# Fitting a minibinder to a tiger snake phospholipase A2

The surface covered by this binder lies on acidic phospholipase A2 from Notechis scutatus scutatus, where the N-terminal helix meets a neighbouring loop. Exposed hydrophobic side chains sit there among charged and polar groups. The binder was a helical miniprotein of 67 residues.

Target sequence: NVAQFDNMIECANYGSRPSWHYMEYGCYCGKEGSGTPVDELDRCCKAHDDCYTEAEKRRCHPKFSAYSWKCGSDGPTCDPETGCKRTVCDCDATAAKCFAKAPFNQANWNIDTETHCQ

Starting binder: GKSYEEAIIKILKLLRDGDIESAKIAFEELVKEYDDDDDAIKLIKFLIKNYKTNIPRIKRIVFLLLN

Predicted structure:
Amino acid sequence: NVAQFDNMIECANYGSRPSWHYMEYGCYCGKEGSGTPVDELDRCCKAHDDCYTEAEKRRCHPKFSAYSWKCGSDGPTCDPETGCKRTVCDCDATAAKCFAKAPFNQANWNIDTETHCQ
Amino acid sequence: GKSYEEAIIKILKLLRDGDIESAKIAFEELVKEYDDDDDAIKLIKFLIKNYKTNIPRIKRIVFLLLN
């Protein structure tokens, strides 16, 4: 669920950046978005949004589904599960790792989506 | 159903608006009709219980659940 994803983000970056920095970034991070992603981090967020959309088509509930995961030395790890729980956990873990690798550009934080996300 | 989903959304909007007492009342009504093992009920219970411990984090999670 999104509370677990919030924790995964900080697991993946070893606490170097608080999760709330990713909530209002670019065209896609922290919101359902539109337009062309503005940078690498925004592409991570679009991919996460798309992953949730595909899970929803399969009748999963990615925002609410409680999965099993652990914070390992190499970042977040999804425990052995099947179906929706594993699918959603994989969406979140992939995104958290993607966020940790992508440069954070302050200029793309809290942009005006009406002018930049068309 | 629609009644269940609308009750979940109502509770989330109360938490967004900072009305924790009304959110608790609405949650107590919801759990009279639905199973405690439901993932959404467990998440809302967590949000209500932890609200005052970290209001910004809870409001952020509520924002993501509503959008």

All structures and outcomes here were computed, not measured. At each step, a script mutated the parent, meaning the best design so far.

At the start, binder helix 3 lay against the target's Phe64, Ser65 and Ala66, while helix 4 covered the target's Val2, Ala3, Asp6 and Met23.

## 1. Arg60Asn and Asn67His

With Arg60Asn and Asn67His, the binder was predicted to bind more weakly than the parent. Arg60, on helix 4, had formed a salt bridge with target Asp6, hydrogen-bonded to Ser19 and rested against Trp20 and Met23. The shorter, neutral asparagine reached only Met23. His67, at the binder's tail, added a backbone hydrogen bond to target Lys63, apparently too little compensation. Neither mutation was kept.

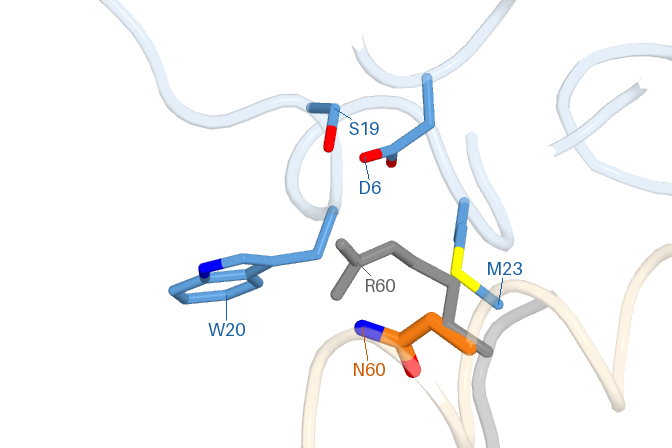
Arg60Asn near target Asp6, Ser19, Trp20 and Met23, with the old side chain gray, the new one orange and target residues blue. Dashes in these pictures mark polar contacts in a single prediction; only those that persist from model to model count as bonds in the text.

## 2. Ala40Trp and Asn67Asp

Ala40Trp with Asn67Asp amounted to a downgrade in predicted binding. On helix 3, tryptophan touched target Phe64 as alanine had, and Asp67 gained a backbone hydrogen bond to target Lys63. However, binder Ile8 left Phe64, and binder Asp39 and Arg57 lost hydrogen bonds to the target backbone. The bulky ring may have disturbed the fit, and the parent stayed.

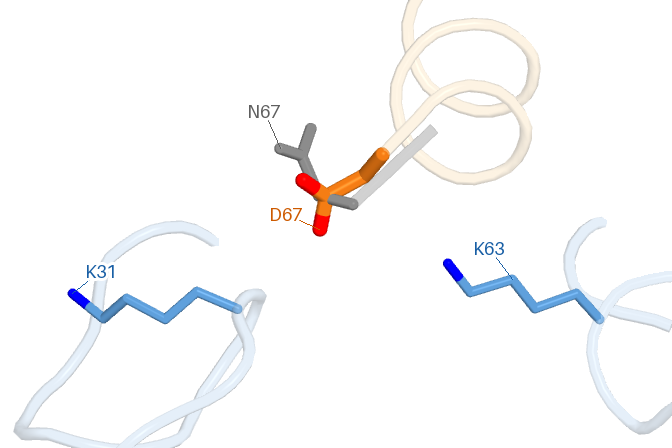
Asn67Asp beside target Lys31 and Lys63.

## 3. Ile61Leu and Leu64Met

Relative to the parent, Ile61Leu and Leu64Met made the modelled interaction stronger. On helix 4, Ile61 had touched only target Ala3, whereas leucine also reached Val2 and Asp6. Met64 gave up target Gly30 but retained Val2, Met23 and a backbone hydrogen bond to Lys63. Leucine branches farther from the backbone than isoleucine, which may have fitted the target helix better, though its effect was not isolated. Both mutations were carried forward.

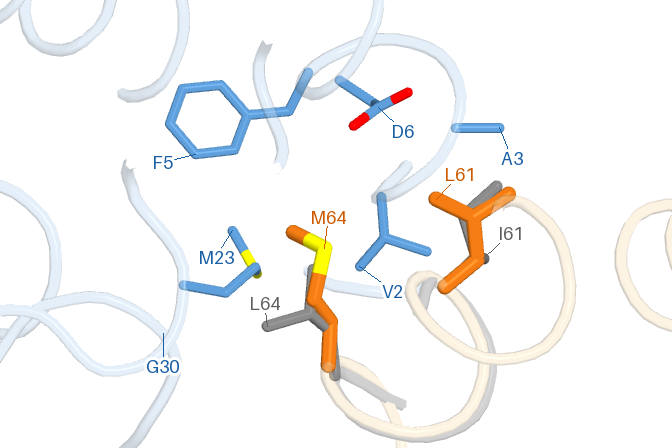
Ile61Leu and Leu64Met among target Val2, Ala3, Asp6, Met23 and Gly30.

## 4. Leu43Ile and Met64Glu

Following Leu43Ile and Met64Glu, the binder was expected to bind less tightly. Both positions kept their target partners: Asn1 and Phe64 for Ile43, and Val2, Met23 and Lys63 for Glu64. Elsewhere, binder Arg57 lost its hydrogen bond to target Ala3, and binder Arg60 its salt bridge to Asp6. Placing a carboxylate against hydrophobic side chains plausibly carried a desolvation cost. The pair was dropped.

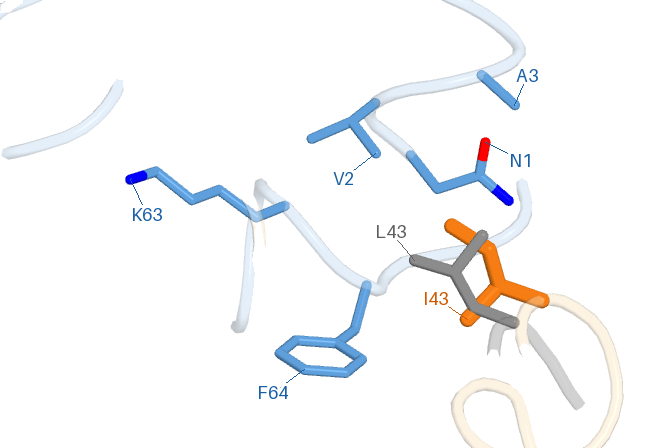
Leu43Ile beside target Asn1, Val2 and Phe64.

## 5. Phe63Met and Met64Ile

Adopting Phe63Met and Met64Ile gave a slightly tighter predicted hold on the target. Phe63 had leaned on target Glu24, while methionine found no lasting partner. Ile64 preserved its predecessor's contacts and added packing against target Lys63, and binder Phe46 settled onto target Ala3. The extra packing may have outweighed the loss of the salt bridge from binder Arg60 to target Asp6. This design became the parent.

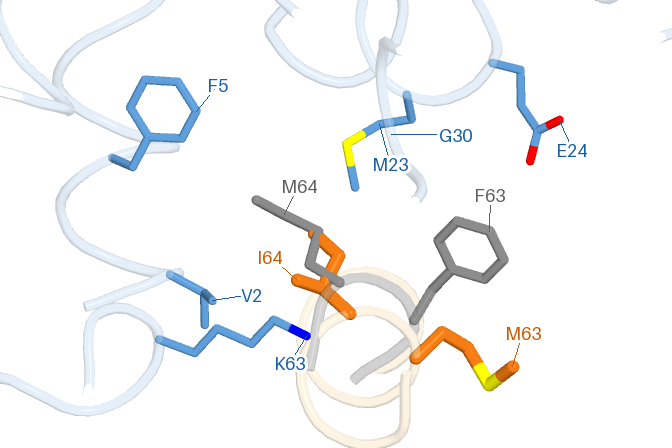
Phe63Met and Met64Ile near target Val2, Met23, Glu24 and Lys63.

## 6. Phe46Ile and Leu61Ala

The design carrying Phe46Ile and Leu61Ala was predicted to bind far more weakly and was discarded. Both original residues had covered target Ala3, with Leu61 also spanning Val2 and Asp6. The mutant could not be placed reliably, so its contacts are unknown. Shrinking both side chains probably removed support for the target's N-terminal helix.

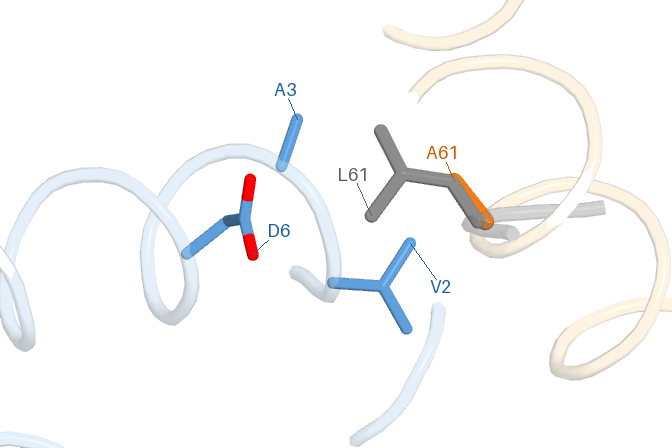
Leu61Ala facing target Val2, Ala3 and Asp6.

## 7. Asp39Phe and Phe46Asn

Asp39Phe with Phe46Asn was a large downgrade to computed binding. Asp39, on helix 3, had lain against target Ser65 and Ala66, hydrogen-bonded to the Ala66 backbone and paired with Lys85. A phenyl ring can supply neither polar interaction, and Asn46 offered less hydrophobic surface for target Ala3. Either change could explain why no dependable binding arrangement emerged. The parent stood.

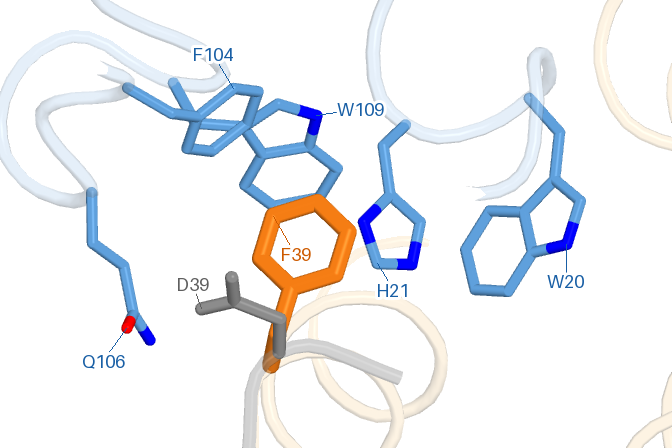
Asp39Phe, with the old binder laid onto the new pose, near target Trp20, His21, Phe104 and Trp109.

## 8. Ile64Met and Leu65Ala

Compared with the parent, Ile64Met and Leu65Ala left the predicted interaction about the same. Both helix 4 positions let go of target Lys63, but Met64 still touched Val2 and Met23, and Ala65 still touched Val2 and Phe64. Binder Leu12 and Leu43 picked up target Phe64 and Val2 respectively, perhaps compensating for the small alanine. The parent was retained.

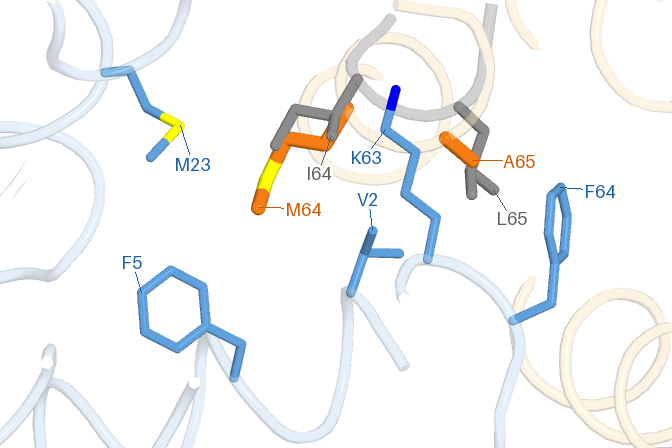
Ile64Met and Leu65Ala against target Val2, Met23, Lys63 and Phe64.

## 9. Asp39Trp and Leu65Asp

After Asp39Trp and Leu65Asp, predicted binding was far less tight, and the pair was rejected. The binder's placement became uncertain. Tryptophan removed the charge that had paired with target Lys85, while aspartate put a charge where Leu65 had met target Val2, Lys63 and Phe64. Both sites probably received unsuitable chemistry.

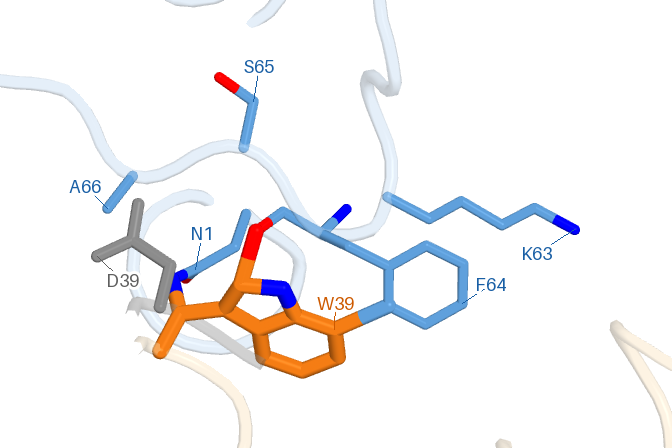
Asp39Trp, with the old binder laid onto the new pose, near target Phe64, Ser65 and Ala66.

## 10. Arg60Ile and Ile64Phe

With Arg60Ile and Ile64Phe in place, the target was expected to be held far more weakly. Ile60 kept target Trp20 but lost Met23. The binder's new Phe64 reached target Phe5 and Gly30 while losing its packing and backbone hydrogen bond with Lys63. Step 8 had shed those Lys63 contacts harmlessly, so a wider shift may have mattered more: binder Phe46 left target Ala3, and binder Arg57 lost its hydrogen bond to Asn7. Neither mutation was kept.

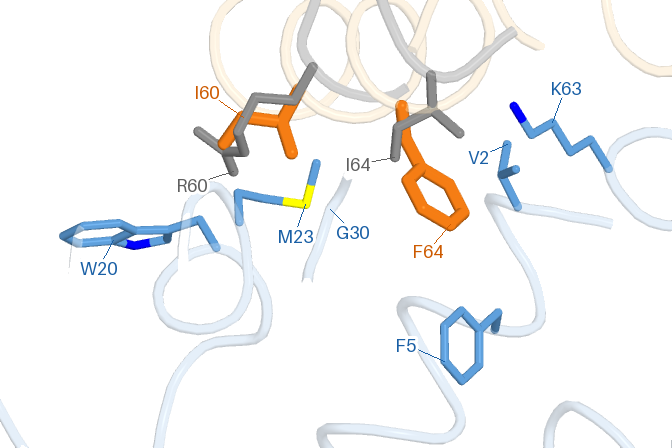
Arg60Ile and Ile64Phe among target Phe5, Trp20, Met23, Gly30 and Lys63.

## 11. Phe46Leu and Leu65Phe

Testing Phe46Leu and Leu65Phe gave a binder with far weaker predicted binding, and the parent stayed. No trustworthy complex was obtained, although both mutations preserved hydrophobic character. Shape may have been the problem: a ring at binder position 65 could crowd target Val2 and Phe64, and Leu46 might fall short of target Ala3.

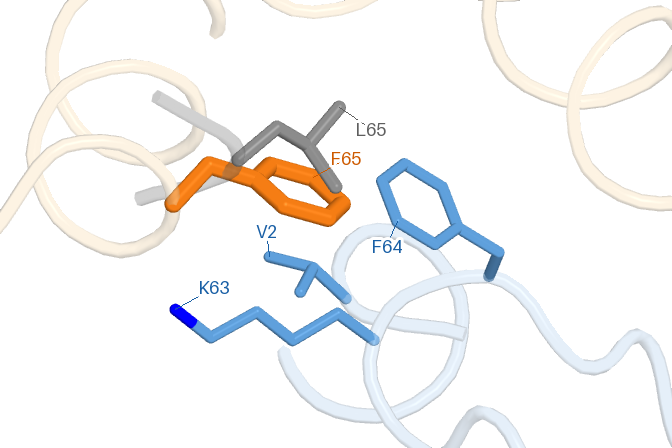
Leu65Phe beside target Val2, Lys63 and Phe64.

## 12. Asp39Phe and Ala40Trp

Asp39Phe with Ala40Trp proved a severe downgrade to modelled binding and was set aside. These helix 3 neighbours had fitted against the target loop from Phe64 to Ala66, with Asp39 bridging to target Lys85. The mutant's position was unresolved, but losing that charge while adding large rings plausibly spoiled a close fit.

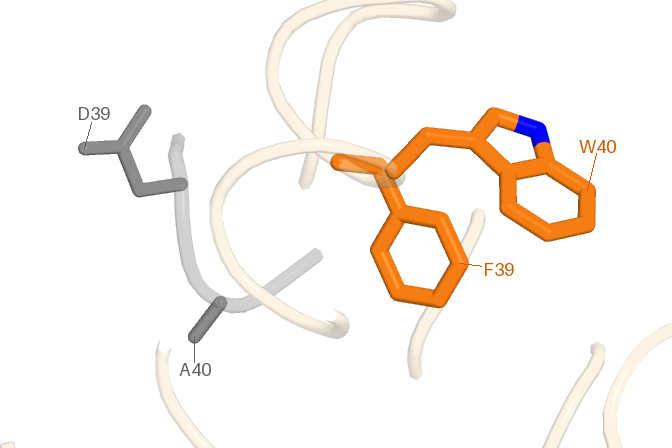
Asp39Phe and Ala40Trp, with the old binder laid onto the new pose and no target residue close enough to draw.

## 13. Glu28Asp and Leu65Ala

Against the parent, Glu28Asp and Leu65Ala made the computed interaction neither clearly stronger nor weaker. Position 28, on helix 2, had no regular target partner in either form. Ala65 retained only target Phe64, which binder Ile8 and Ala40 no longer touched. As in step 8, binder Leu12 gained target Phe64 and binder Leu43 gained Val2, suggesting that the packing could redistribute. The parent was unchanged.

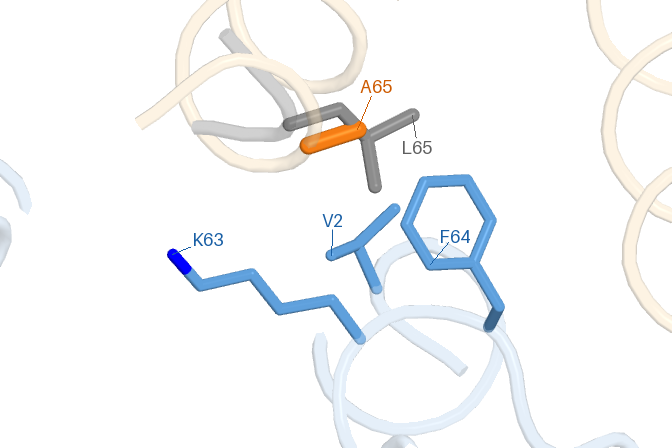
Leu65Ala near target Val2, Lys63 and Phe64.

## 14. Ile20Val and Phe27Tyr

Following Ile20Val and Phe27Tyr, the binder was predicted to bind slightly more tightly. These helix 2 mutations removed a methyl group and added a hydroxyl, respectively. Neither position engaged the target consistently before or after, so the contacts do not explain the gain. Both were carried forward.

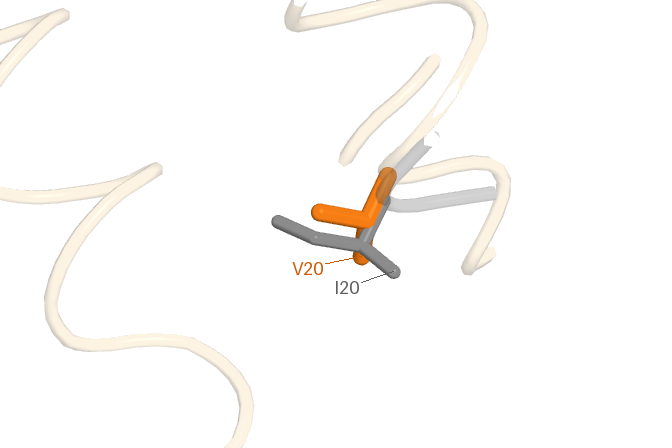
Ile20Val, with no target residue near enough to draw.

## 15. Leu61His and Leu65Val

Introducing Leu61His and Leu65Val left a far weaker predicted hold on the target. The leucines had together covered target Val2, Ala3, Asp6, Lys63 and Phe64, and their replacements yielded no convincing complex. Since alanine had been tolerated at position 65, lost bulk there seems an unlikely cause. Histidine's polar ring or valine's branching near the helix backbone may have interfered. The pair was dropped.

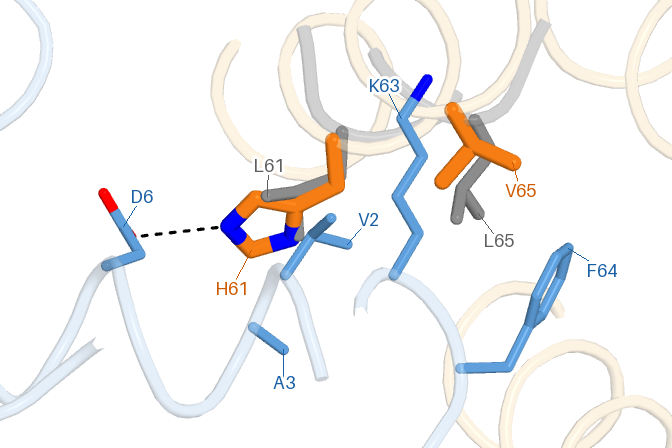
Leu61His and Leu65Val facing target Val2, Ala3, Asp6 and Phe64.

## 16. Met63Tyr and Ile64Met

The binder with Met63Tyr and Ile64Met was predicted to bind about as strongly as the parent, which stayed. Unlike Met63, tyrosine touched target Met23 and hydrogen-bonded to Glu24, and binder Arg60 recovered its links to target Asp6 and Ser19. Possibly offsetting this, Met64 lost packing against target Lys63, and binder Phe46 left Ala3.

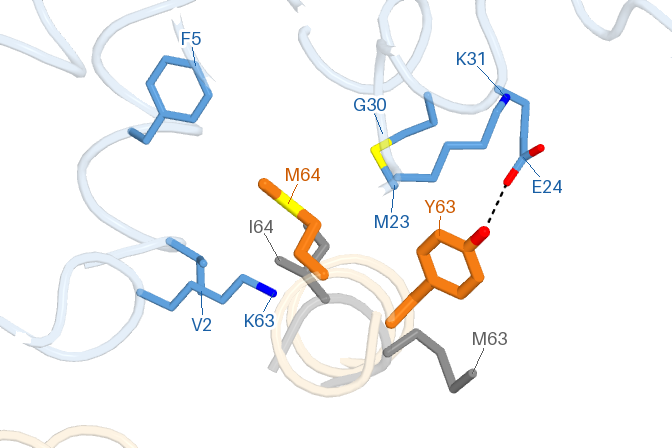
Met63Tyr and Ile64Met near target Val2, Met23, Glu24 and Lys63.

## 17. Ile64Met and Leu65Ala

Ile64Met with Leu65Ala, now on the parent from step 14, was again roughly neutral for predicted binding. Both positions lost target Lys63 but kept their hydrophobic partners. Binder Leu12 and Leu43 once more appeared to compensate at target Phe64 and Val2, and binder Arg60 regained its salt bridge to Asp6. The pair was not adopted.

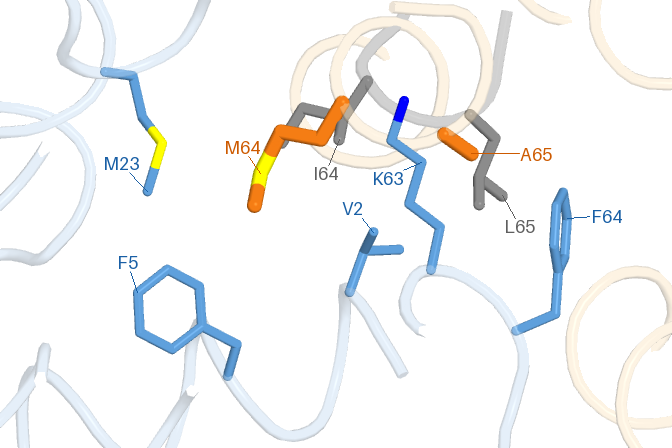
Ile64Met and Leu65Ala beside target Val2, Met23, Lys63 and Phe64.

## 18. Lys45Arg and Ile48Val

Relative to the parent, Lys45Arg and Ile48Val left the modelled interaction essentially level. These conservative helix 3 swaps involved no persistent target contact before or after. Binder Arg60 gained target Met23 while binder Ile8 lost Phe64, and the parent remained.

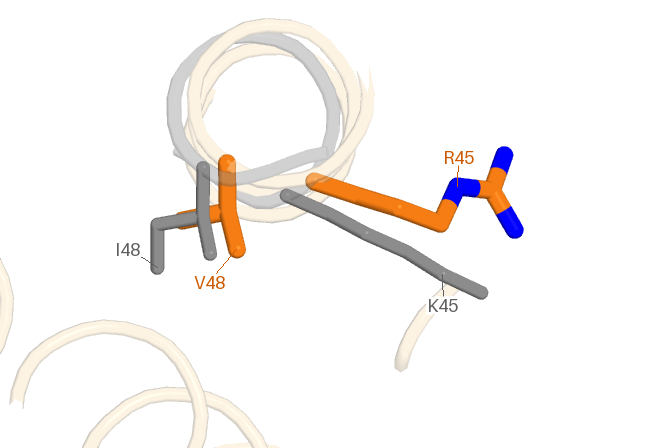
Lys45Arg and Ile48Val, with no target residue within drawing range.

## 19. Met63His and Ile64Met

After Met63His and Ile64Met, the binder was expected to bind about as tightly as the parent. His63, like methionine, found no stable target partner. Met64 lost packing against target Lys63 but kept the backbone hydrogen bond, along with Val2 and Met23. Binder Arg60 regained target Asp6 and Ser19 without evident benefit, and neither mutation was kept.

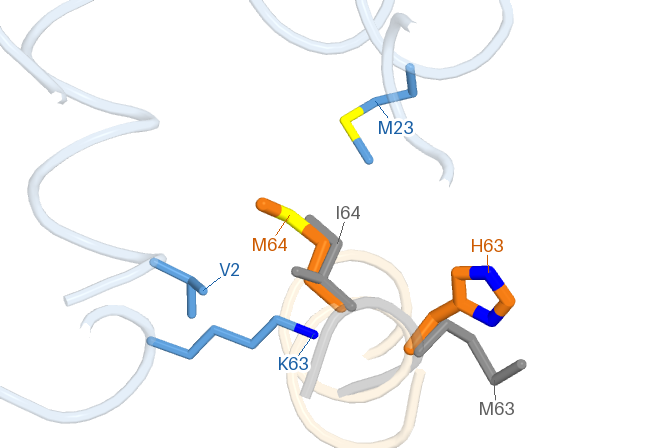
Met63His and Ile64Met near target Val2, Met23 and Lys63.

## The resulting design

The best design came from step 14 and carried Ile20Val, Phe27Tyr, Ile61Leu, Phe63Met and Leu64Ile relative to the start. Its predicted binding was far better than the starting binder's, and its interface was modelled with confidence.

Final binder: GKSYEEAIIKILKLLRDGDVESAKIAYEELVKEYDDDDDAIKLIKFLIKNYKTNIPRIKRLVMILLN

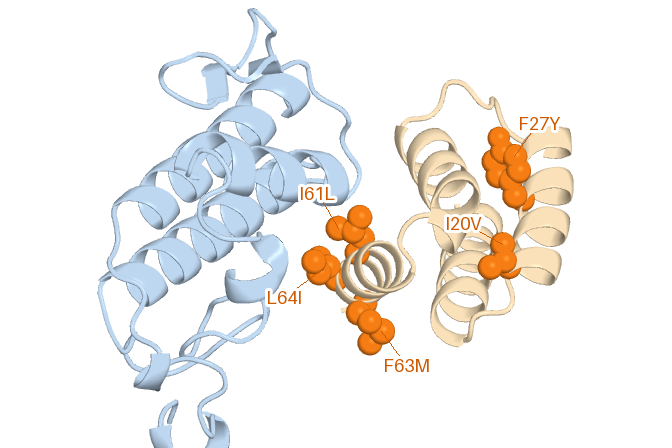
The final complex, with the target pale blue, the binder pale orange and side chains that differ from the start as orange spheres.

## What this target wants from a binder

The predictions favored medium-sized hydrophobic side chains on binder helix 4: leucine at 61 over target Val2, Ala3 and Asp6, isoleucine or methionine at 64 against Val2 and Met23, and leucine at 65 against Val2 and Phe64. Alanine was tolerated at 65, and position 63 accepted varied chemistry. Binder Ile8, Ala40 and Leu43 completed the packing around target Phe64, while binder Phe46 covered Ala3.

Around that center, they favored binder Asp39 pairing with target Lys85 and the Ala66 backbone, binder Arg57 engaging target Ala3, Asp6 and Asn7, and binder Arg60 lying against target Trp20. Arg60's salt bridge appeared dispensable.

Because mutations came in pairs, individual blame remains an inference. Still, the predictions argued against aromatic rings at binder positions 39, 40, 64 and 65, negative charge at 64 or 65, alanine or histidine at 61, and smaller replacements for Phe46 or Arg60.